A flat, greasy strand edge with charges scattered around it poses an awkward problem for a binder. It offers backbone groups to pair with and aromatic rings to cover, but a loop that is all grease leaves the charges unanswered, and one that is too polar wastes the rings. The target here is coenzyme PQQ synthesis protein D from Eubacteriales, and the binder is a nanobody that meets it mostly through its third CDR loop, CDR3.

Target sequence: MKSVPTKNRDIIWQFLKGEAVLLNPIDGSYFGLNSVGSSFWEKVDGKKTIEEILDLLLQEYMVERDVLVRDIEEFVHSMEDKGLISLK

Starting nanobody: QVQLVESGGGLVQAGGSLRLSCAASGFTSSRIDFHWYRQAPGKEREWVAAIEWDSMEIHYADSVKGRFTISRDNAKNTVYLQMNSLKPEDTAVYYCNVWGKLSLFMWDQYWGQGTQVTVSS

A model of the two together, with the target as the first chain:
């Protein structure tokens, strides 16, 4: 939660109807994000910690903190595993 | 590493049958949705059929309803397309397309390289 996520510079993305679509051009893998995932992606700037981003998301969505923490941790792990972000 | 291995294409006379297979490996998701698409020469890729991870949601394009049957073997992560009563207009490269749920907020998608189906009159 104290790590600072940074978007991998090789990842191409765009928003379609408010939801992000991500492409890794090296291996051709393709990812879709829902509303919450897209808002998280938008807030990844190489400066905010995961906890700071989570606090912003809690202001946007009616969800329990404990639930969001668990779901964000799973999401961040998946993004790191797929090479979409790195953590510092 | 994600791999999709398609097989079962070939040349068949009109009215005949073929069974396509697509084996998926390397997915970390337990929920994998399979789709079949096809692309005829000079035409845009079109959706053919889909089967969701629980096999309760099966959908077909109108052009293939009653002739094609999609099924899956979850133990092998393999989807099948049984194609009966084939017509020359079914001639196309058939593509396996896979969607995997990675988390509550994210999915990935992969395409196979395709298998040629040719239906002669």
């Amino acid at each position: 939660m104290k790590s600072v996520p940074t978007k991998n510079r090789d990842i191409i993305w765009q928003f379609l109807k408010g939801e992000a679509v991500l492409l890794n051009p090296i291996d051709g893998s393709y990812f879709g994000l829902n509303s919450v995932g897209s808002s998280f992606w938008e807030k990844v700037d190489g400066k905010k910690t995961i906890e700071e981003i989570l606090d912003l998301l809690l202001q946007e969505y009616m969800v329990e903190r404990d639930v969001l923490v668990r779901d964000i941790e799973e999401f961040v792990h998946s993004m790191e595993d797929k090479g979409l972000i790195s953590l510092k | 590493q994600v791999q999709l291995v398609e097989s079962g294409g070939g040349l068949v006379q009109a009215g005949g049958s073929l069974r396509l297979s697509c084996a998926a490996s390397g997915f970390t998701s337990s929920r994998i949705d399979f789709h079949w698409y096809r692309q005829a020469p000079g035409k845009e890729r079109e959706w053919v059929a889909a089967i969701e991870w629980d096999s309760m949601e099966i959908h077909y394009a109108d052009s293939v309803k009653g002739r094609f049957t999609i099924s899956r073997d979850n133990a092998k992560n393999t989807v099948y397309l049984q194609m009966n009563s084939l017509k020359p207009e079914d001639t196309a490269v058939y593509y396996c397309n896979v969607w995997g749920k990675l988390s509550l907020f994210m999915w990935d998608q992969y395409w196979g390289q395709g298998t040629q189906v040719t239906v002669s009159s």

Residues are numbered sequentially along each chain as shown. On the target, the strand Tyr30 to Leu33 runs into Asn34, and beside it lies a helix carrying Asp71, Glu74, Phe75, Ser78, Met79 and Lys82. In the starting model, binder residues Phe105, Trp107 and Gln109 pair backbone to backbone with target Asn34, Gly32 and Tyr30. Binder Phe105 and Met106 fill the greasy ground between strand and helix, while binder Asp108 forms a salt bridge with target Lys82.

All the structures are modelled, and each change in binding is predicted rather than measured. The template is the best design so far, and every trial starts from it.

## Trial 1: Asp108 to Glu

Is binding to the target preserved in the Asp108 to Glu variant? Preserved and improved, according to the prediction, so Glu108 enters the template.

Residue 108 sits late in CDR3, across from target Phe31 and Lys82. Asp108 lies against the Phe31 ring and forms a salt bridge with Lys82, and Glu108 does both as well. The mutation keeps the negative charge and adds one carbon of length. Perhaps the longer side chain meets the lysine more comfortably, but the listed contacts are identical and don't explain the gain themselves.

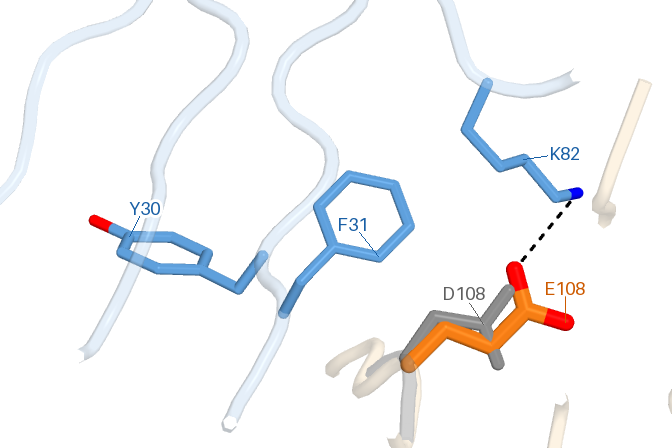
Asp108 to Glu beside target residues Tyr30, Phe31 and Lys82, with the old side chain in gray, the new one in orange and the target in blue. These views use one predicted model apiece and draw its polar contacts as dashes; the text goes by what most predictions agree on, which may be fewer bonds.

## Trial 2: Ser103 to Phe, Trp107 to His

Does combining Ser103 to Phe with Trp107 to His weaken the interaction between the binder and the target? Yes, the model predicts a much weaker interaction, and the template stays as it was.

Ser103 is a small residue resting against target Glu74 and Phe75 on the helix. Trp107 sits at the strand, where its backbone pairs with that of Gly32. With both mutations in place, the model no longer settles on a reliable placement for the loop, so there are no new contacts to read. One possibility is that a bulky ring at 103 and a smaller, more polar one at 107 both fit poorly, but the pair can't be separated here.

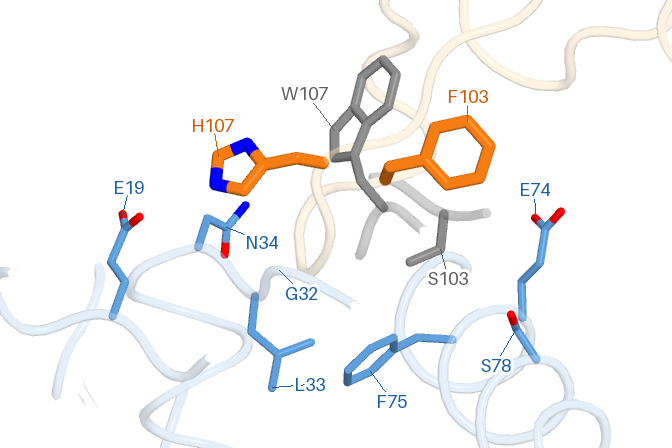
Ser103 to Phe and Trp107 to His, shown with target residues including Gly32, Asn34, Glu74 and Phe75.

## Trial 3: Trp107 to His, Glu108 to Trp

Should I expect Trp107 to His plus Glu108 to Trp to leave binding to the target intact, or change it? Change it, and much for the worse by prediction. The template is kept.

Before the change, Trp107 holds its backbone pairing with target Gly32, and Glu108 combines contact with Phe31 and a salt bridge to Lys82. Afterwards the modelled loop again has no dependable position. Tryptophan carries no negative charge, so it can't replace the salt bridge to Lys82, which likely contributes to the loss. How much His107 adds to the damage is unknown.

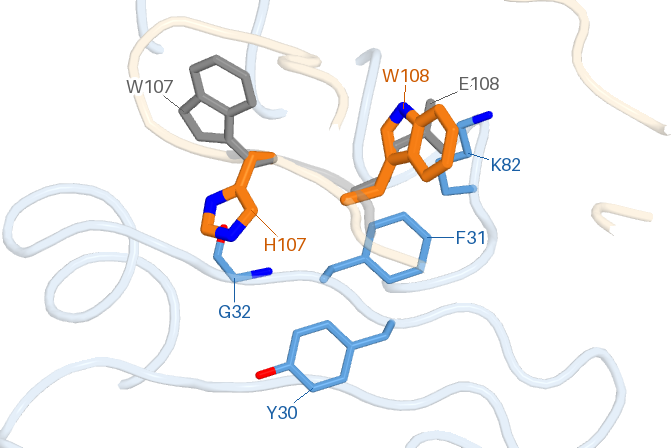
Trp107 to His and Glu108 to Trp near target residues Tyr30, Phe31, Gly32 and Lys82.

## Trial 4: Leu104 to Arg, Phe105 to Leu, Met106 to Ile

Is binding to the target preserved, improved, or reduced following Leu104 to Arg, Phe105 to Leu and Met106 to Ile? Preserved: the prediction puts the variant about level with the template, which doesn't change.

These three neighbors sit at the heart of CDR3. Arg104 keeps the backbone hydrogen bond to target Asn34 and gains a salt bridge with Asp71. Leu105 keeps its backbone pairing with Asn34 and most of its predecessor's contacts, losing only Ile72. Ile106 still covers Phe31, Leu33 and Phe75 but gives up Ser78, Met79 and Leu84. The new charge pair may offset the thinner greasy contact, though the trial can't prove that balance.

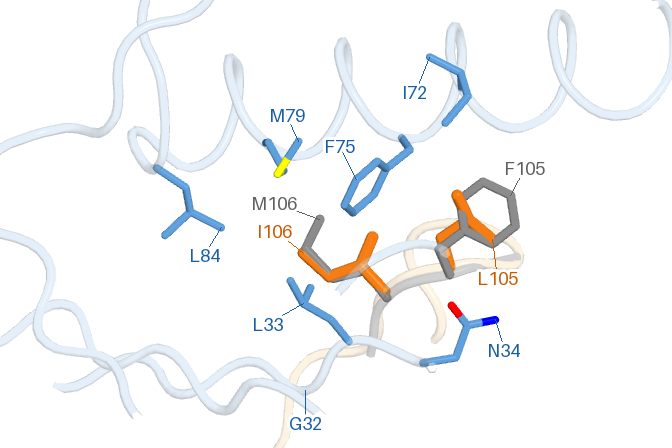
Phe105 to Leu and Met106 to Ile among target residues including Leu33, Asn34, Ile72, Phe75 and Met79.

## Trial 5: Phe105 to Leu, Glu108 to Ile

Would the Phe105 to Leu, Glu108 to Ile variant outcompete the template for the target? No, it would plausibly lose, and by a wide predicted margin. The template stands.

Leu105 keeps its backbone pairing with target Asn34 and still touches Val36, Gly37 and Phe75, but it loses Asp71 and Ile72. Ile108 stays against Phe31, yet the salt bridge with Lys82 is gone. Leu105 was also present in the evenly matched trio of Trial 4, so the uncharged residue at 108 is the likelier culprit, though this pair alone doesn't settle it.

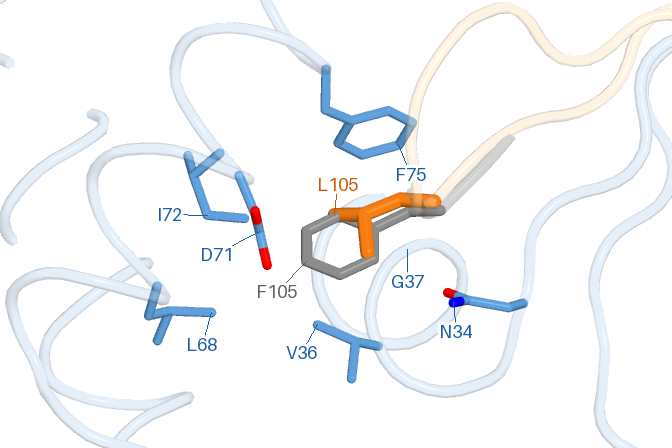
Phe105 to Leu with target residues including Asn34, Val36, Gly37, Asp71 and Phe75.

## Trial 6: Glu108 to Tyr

Is binding to the target preserved in the Glu108 to Tyr variant? No, it's predicted to be greatly reduced, and Glu108 remains in the template.

This mutation stands alone, so the result belongs to position 108. Tyr108 still lies against target Phe31, as Glu108 did. What disappears is the salt bridge with Lys82. The likely lesson is that contact with the Phe31 ring isn't enough, and that the nearby lysine needs a negative charge.

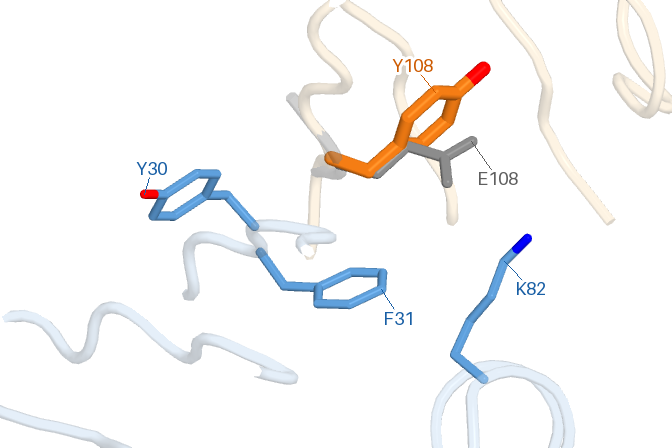
Glu108 to Tyr beside target residues Tyr30, Phe31 and Lys82.

## Trial 7: Leu104 to Arg, Trp107 to Tyr, Gln109 to Phe

Does the combination of Leu104 to Arg, Trp107 to Tyr and Gln109 to Phe weaken the interaction between the binder and the target? No, the predicted interaction is essentially unaffected, and the template is unchanged.

Arg104 again adds a salt bridge with target Asp71 while keeping its backbone bond to Asn34. Tyr107 preserves the backbone pairing with Gly32. Phe109 keeps the pairing with Tyr30, and its ring now covers Tyr30, Phe31 and Gly32, which Gln109 did not. On paper this is a richer interface, and the contacts don't show why it earns no predicted advantage.

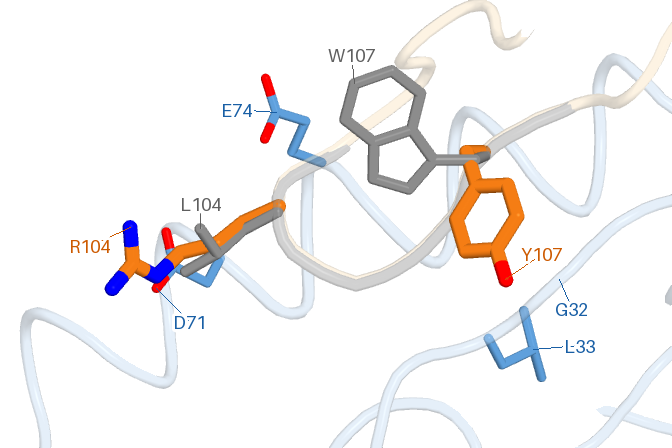
Leu104 to Arg and Trp107 to Tyr near target residues Gly32, Leu33, Asp71 and Glu74.

## Trial 8: Phe105 to Ile

Should I expect Phe105 to Ile to leave binding to the target intact, or change it? Change it, for the worse, says the prediction. Phe105 stays in the template.

Ile105 keeps the backbone pairing with target Asn34 and still touches Asn34, Asp71 and Phe75. It loses Val36, Gly37 and Ile72, and nearby Leu102 loses its backbone bond to Ser78. Leucine, just as greasy, held on to Val36 and Gly37 in Trials 4 and 5. The shape of the side chain therefore seems to matter here, beyond its being nonpolar.

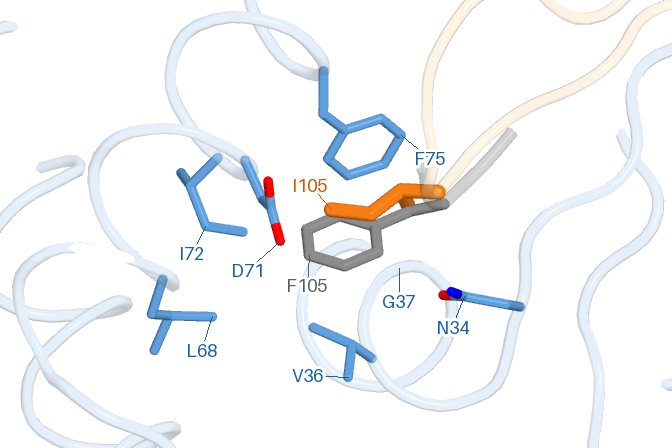
Phe105 to Ile with target residues including Asn34, Val36, Gly37, Asp71 and Phe75.

## Trial 9: Leu102 to Phe, Ser103 to Tyr, Trp107 to Asn

Is binding to the target preserved, improved, or reduced following Leu102 to Phe, Ser103 to Tyr and Trp107 to Asn? Reduced, and heavily, in the prediction. The template carries on unchanged.

Here the whole binder shifts on the target. Leu102 had covered Phe31 and Lys82, but Phe102 turns up against Glu74, Phe75 and Ser78. Tyr103 trades its predecessor's helix contacts for a backbone bond to Asn34. Asn107 keeps the pairing with Gly32 and adds side-chain hydrogen bonds to Glu19 and the backbone of Leu33. Binder Lys101 even gains a salt bridge with Glu74. These new polar contacts evidently don't make up for the displaced loop, and no single mutation can be blamed.

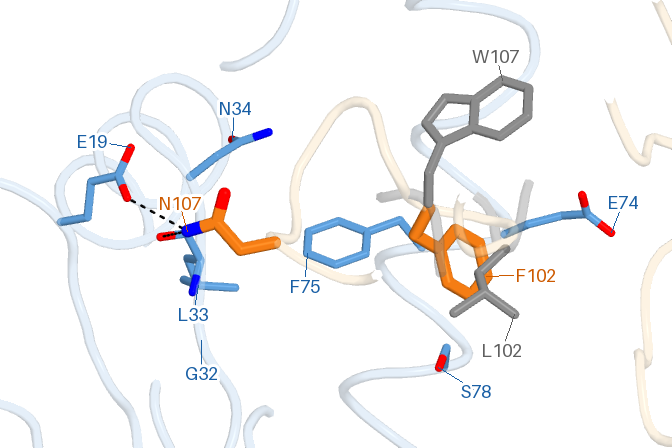
Leu102 to Phe and Trp107 to Asn, with the old binder laid onto the new pose and target residues including Glu19, Gly32, Leu33 and Glu74.

## Trial 10: Ser103 to Phe, Leu104 to Tyr, Phe105 to Trp

Would the variant with Ser103 to Phe, Leu104 to Tyr and Phe105 to Trp outcompete the template for the target? No, plausibly it would lose, so the template holds.

All three newcomers are large and aromatic, and all find contacts. Phe103 adds target Asp71 to Glu74 and Phe75. Tyr104 hydrogen-bonds to Asp71 through its side chain but loses the backbone bond to Asn34. Trp105 keeps every contact of Phe105 and adds Leu68. Meanwhile Leu102 loses its backbone bond to Ser78. Perhaps so much bulk costs the loop more than the added contacts return.

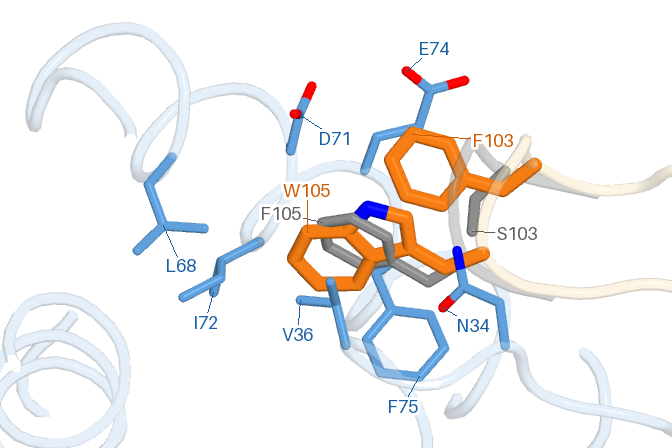
Ser103 to Phe and Phe105 to Trp among target residues including Asn34, Leu68, Asp71, Glu74 and Phe75.

## Trial 11: Ser103 to Leu

Is binding to the target preserved in the Ser103 to Leu variant? No, it's predicted to be much reduced, and Ser103 stays in the template.

This is a clean test of position 103. Small, polar Ser103 rests against target Glu74 and Phe75. With leucine there, the model can't place the loop reliably, so no contacts explain the drop. A reasonable inference is that this spot beside the helix has little room for a larger side chain.

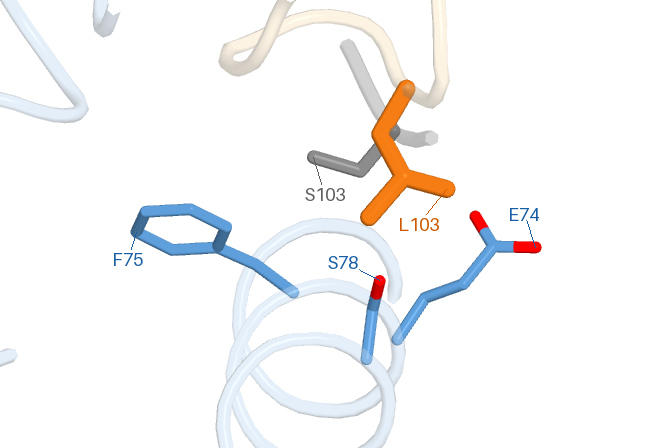
Ser103 to Leu near target residues Glu74, Phe75 and Ser78.

## Trial 12: Phe105 to Leu, Met106 to Ile, Gln109 to Ile

Does combining Phe105 to Leu, Met106 to Ile and Gln109 to Ile weaken the interaction between the binder and the target? No, the interaction is predicted to tighten. All three mutations join the template.

Leu105 keeps its backbone pairing and its contacts with target Asn34, Val36, Gly37 and Phe75. Ile106 keeps Phe31, Leu33 and Phe75. Both touch less than before, and Leu102 loses its backbone bond to Ser78. The visible gain is at 109, where Ile109 keeps the pairing with Tyr30 and now covers Tyr30 and Phe31. Swapping a polar side chain for a greasy one beside two rings may well help, but the trio shares the credit.

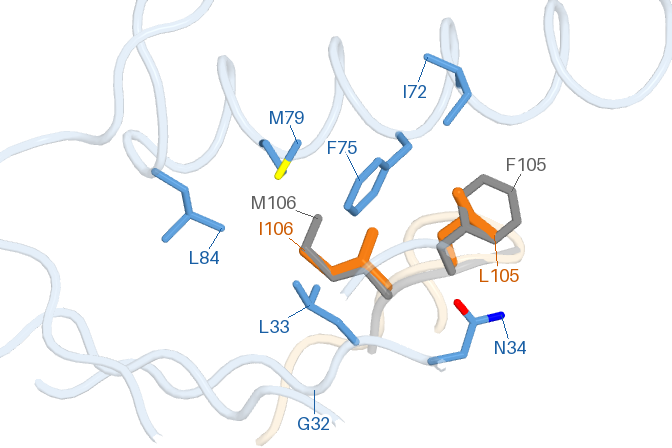
Phe105 to Leu and Met106 to Ile with target residues including Leu33, Asn34, Phe75 and Met79.

## Trial 13: Lys101 to Phe, Trp107 to Tyr

Should I expect Lys101 to Phe with Trp107 to Tyr to leave binding to the target intact, or change it? Change it, for the better, by prediction. Phe101 and Tyr107 both enter the template.

Residue 101 opens this stretch of CDR3 and has no steady contact with the target before or after. Tyr107 keeps the backbone pairing with target Gly32 and now also rests against it, while Leu105 regains contact with Asp71. Tyrosine is smaller than tryptophan but still aromatic, which may suit the strand. The contacts say nothing about Phe101's share.

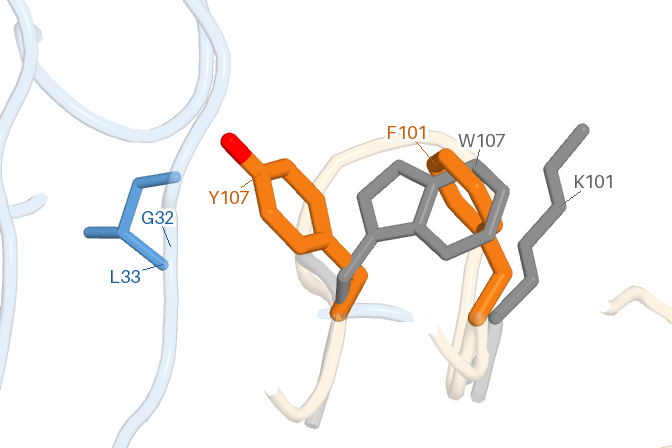
Lys101 to Phe and Trp107 to Tyr near target residues Gly32 and Leu33.

## Trial 14: Ser103 to Gln, Ile106 to Val, Tyr107 to His

Is binding to the target preserved, improved, or reduced following Ser103 to Gln, Ile106 to Val and Tyr107 to His? Reduced, by a large predicted margin, and the template is retained.

Ser103 touches target Glu74, Ile106 covers Phe31, Leu33 and Phe75, and Tyr107 pairs with Gly32. Once all three change, the loop loses any trustworthy placement. Valine is smaller than isoleucine and would probably cover less of the greasy patch, but any of the three could be responsible.

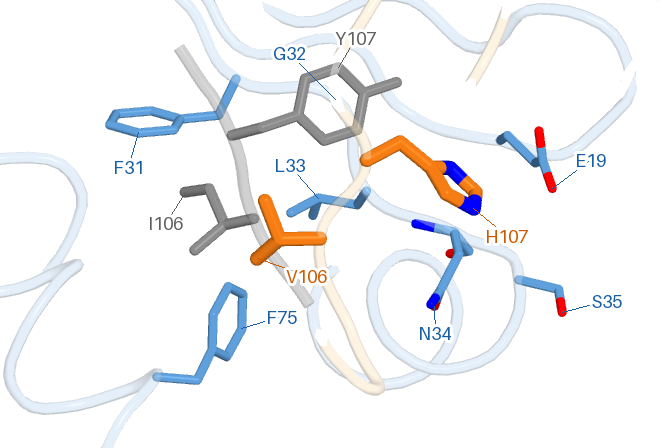
Ile106 to Val and Tyr107 to His among target residues including Phe31, Gly32, Leu33 and Phe75.

## Trial 15: Ser103 to Arg, Leu105 to Phe

Would the Ser103 to Arg, Leu105 to Phe variant outcompete the template for the target? No, plausibly it would lose, and badly. The template keeps Ser103 and Leu105.

Arg103 leaves target Glu74 and hydrogen-bonds to Ser78 instead. Phe105 keeps all of Leu105's contacts and adds Ile72. Next door, Leu104 loses its backbone bond to Asn34. Since Phe105 itself looks well seated, the bulky arginine may be what disturbs the loop, though the two mutations were not separated.

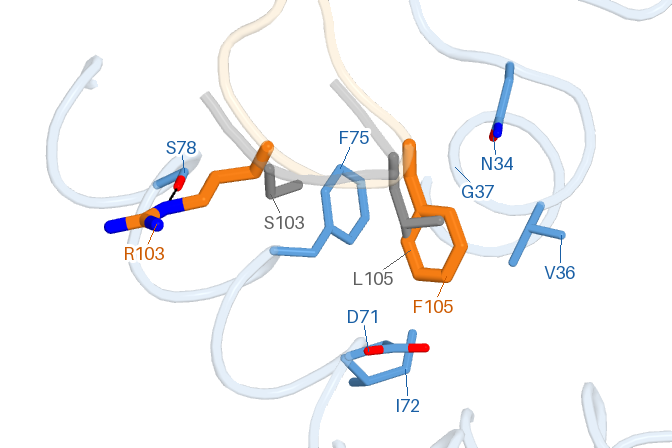
Ser103 to Arg and Leu105 to Phe with target residues including Asn34, Asp71, Phe75 and Ser78.

## Trial 16: Arg31 to Lys, Leu102 to His, Ile109 to Leu

Is binding to the target preserved in the Arg31 to Lys, Leu102 to His, Ile109 to Leu variant? No, it's predicted to be far weaker, and the template survives intact.

Arg31 sits in the first CDR loop and forms a salt bridge with target Glu74. Lys31 has the same charge but makes no steady contact. His102 keeps Lys82 but loses Phe31 and the backbone bond to Ser78. Leu109 keeps its pairing with Tyr30 but no longer reaches Phe31. Contact thins at all three positions, which probably explains the drop, though not how it divides among them.

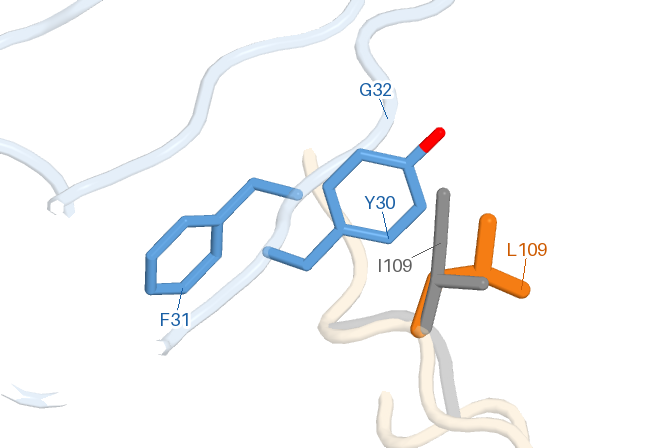
Ile109 to Leu beside target residues Tyr30, Phe31 and Gly32.

## The final design

The best design overall is the template from Trial 13. It differs from the start by Lys101 to Phe, Phe105 to Leu, Met106 to Ile, Trp107 to Tyr, Asp108 to Glu and Gln109 to Ile. Its binding is predicted to be far better than the starting design's, with moderate confidence in the modelled interface.

Final nanobody: QVQLVESGGGLVQAGGSLRLSCAASGFTSSRIDFHWYRQAPGKEREWVAAIEWDSMEIHYADSVKGRFTISRDNAKNTVYLQMNSLKPEDTAVYYCNVWGFLSLLIYEIYWGQGTQVTVSS

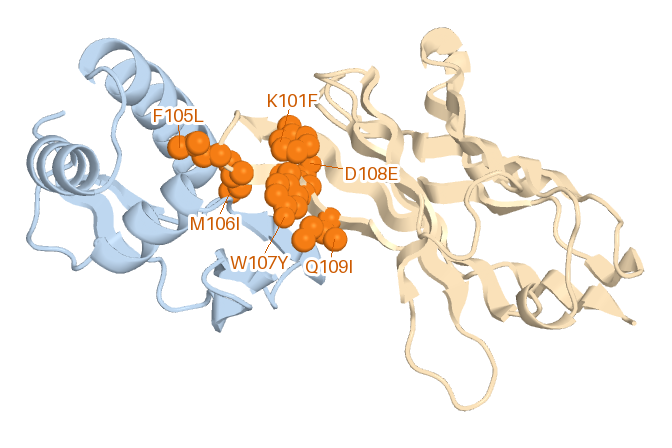
The whole final complex, with the target in pale blue, the binder in pale orange and the side chains that differ from the start as orange spheres.

## What this target wants from a binder

The predictions favor a CDR3 that pairs with the strand through 105, 107 and 109 while its side chains meet rings and charges. The clearest need is an acid at 108, opposite target Lys82: glutamate beats aspartate, and tyrosine alone costs a great deal. Position 103 favors small serine, since leucine alone does serious harm and every other replacement appeared only in losing combinations.

At 105, leucine or phenylalanine can serve, depending on the neighbors, while isoleucine alone does worse. Isoleucine at 106 and 109 and an aromatic at 107 belong to the best design, though they arrived in groups. Histidine at 107 appeared only in heavy losses, always with company. Leu102 and Arg31 look worth keeping, on the weaker evidence of combined mutations.

Finally, extra contacts are no guarantee. Arginine at 104 gained a salt bridge with target Asp71 in two combinations without a predicted net benefit, and the larger aromatics of Trial 10 touched more of the target yet fared worse.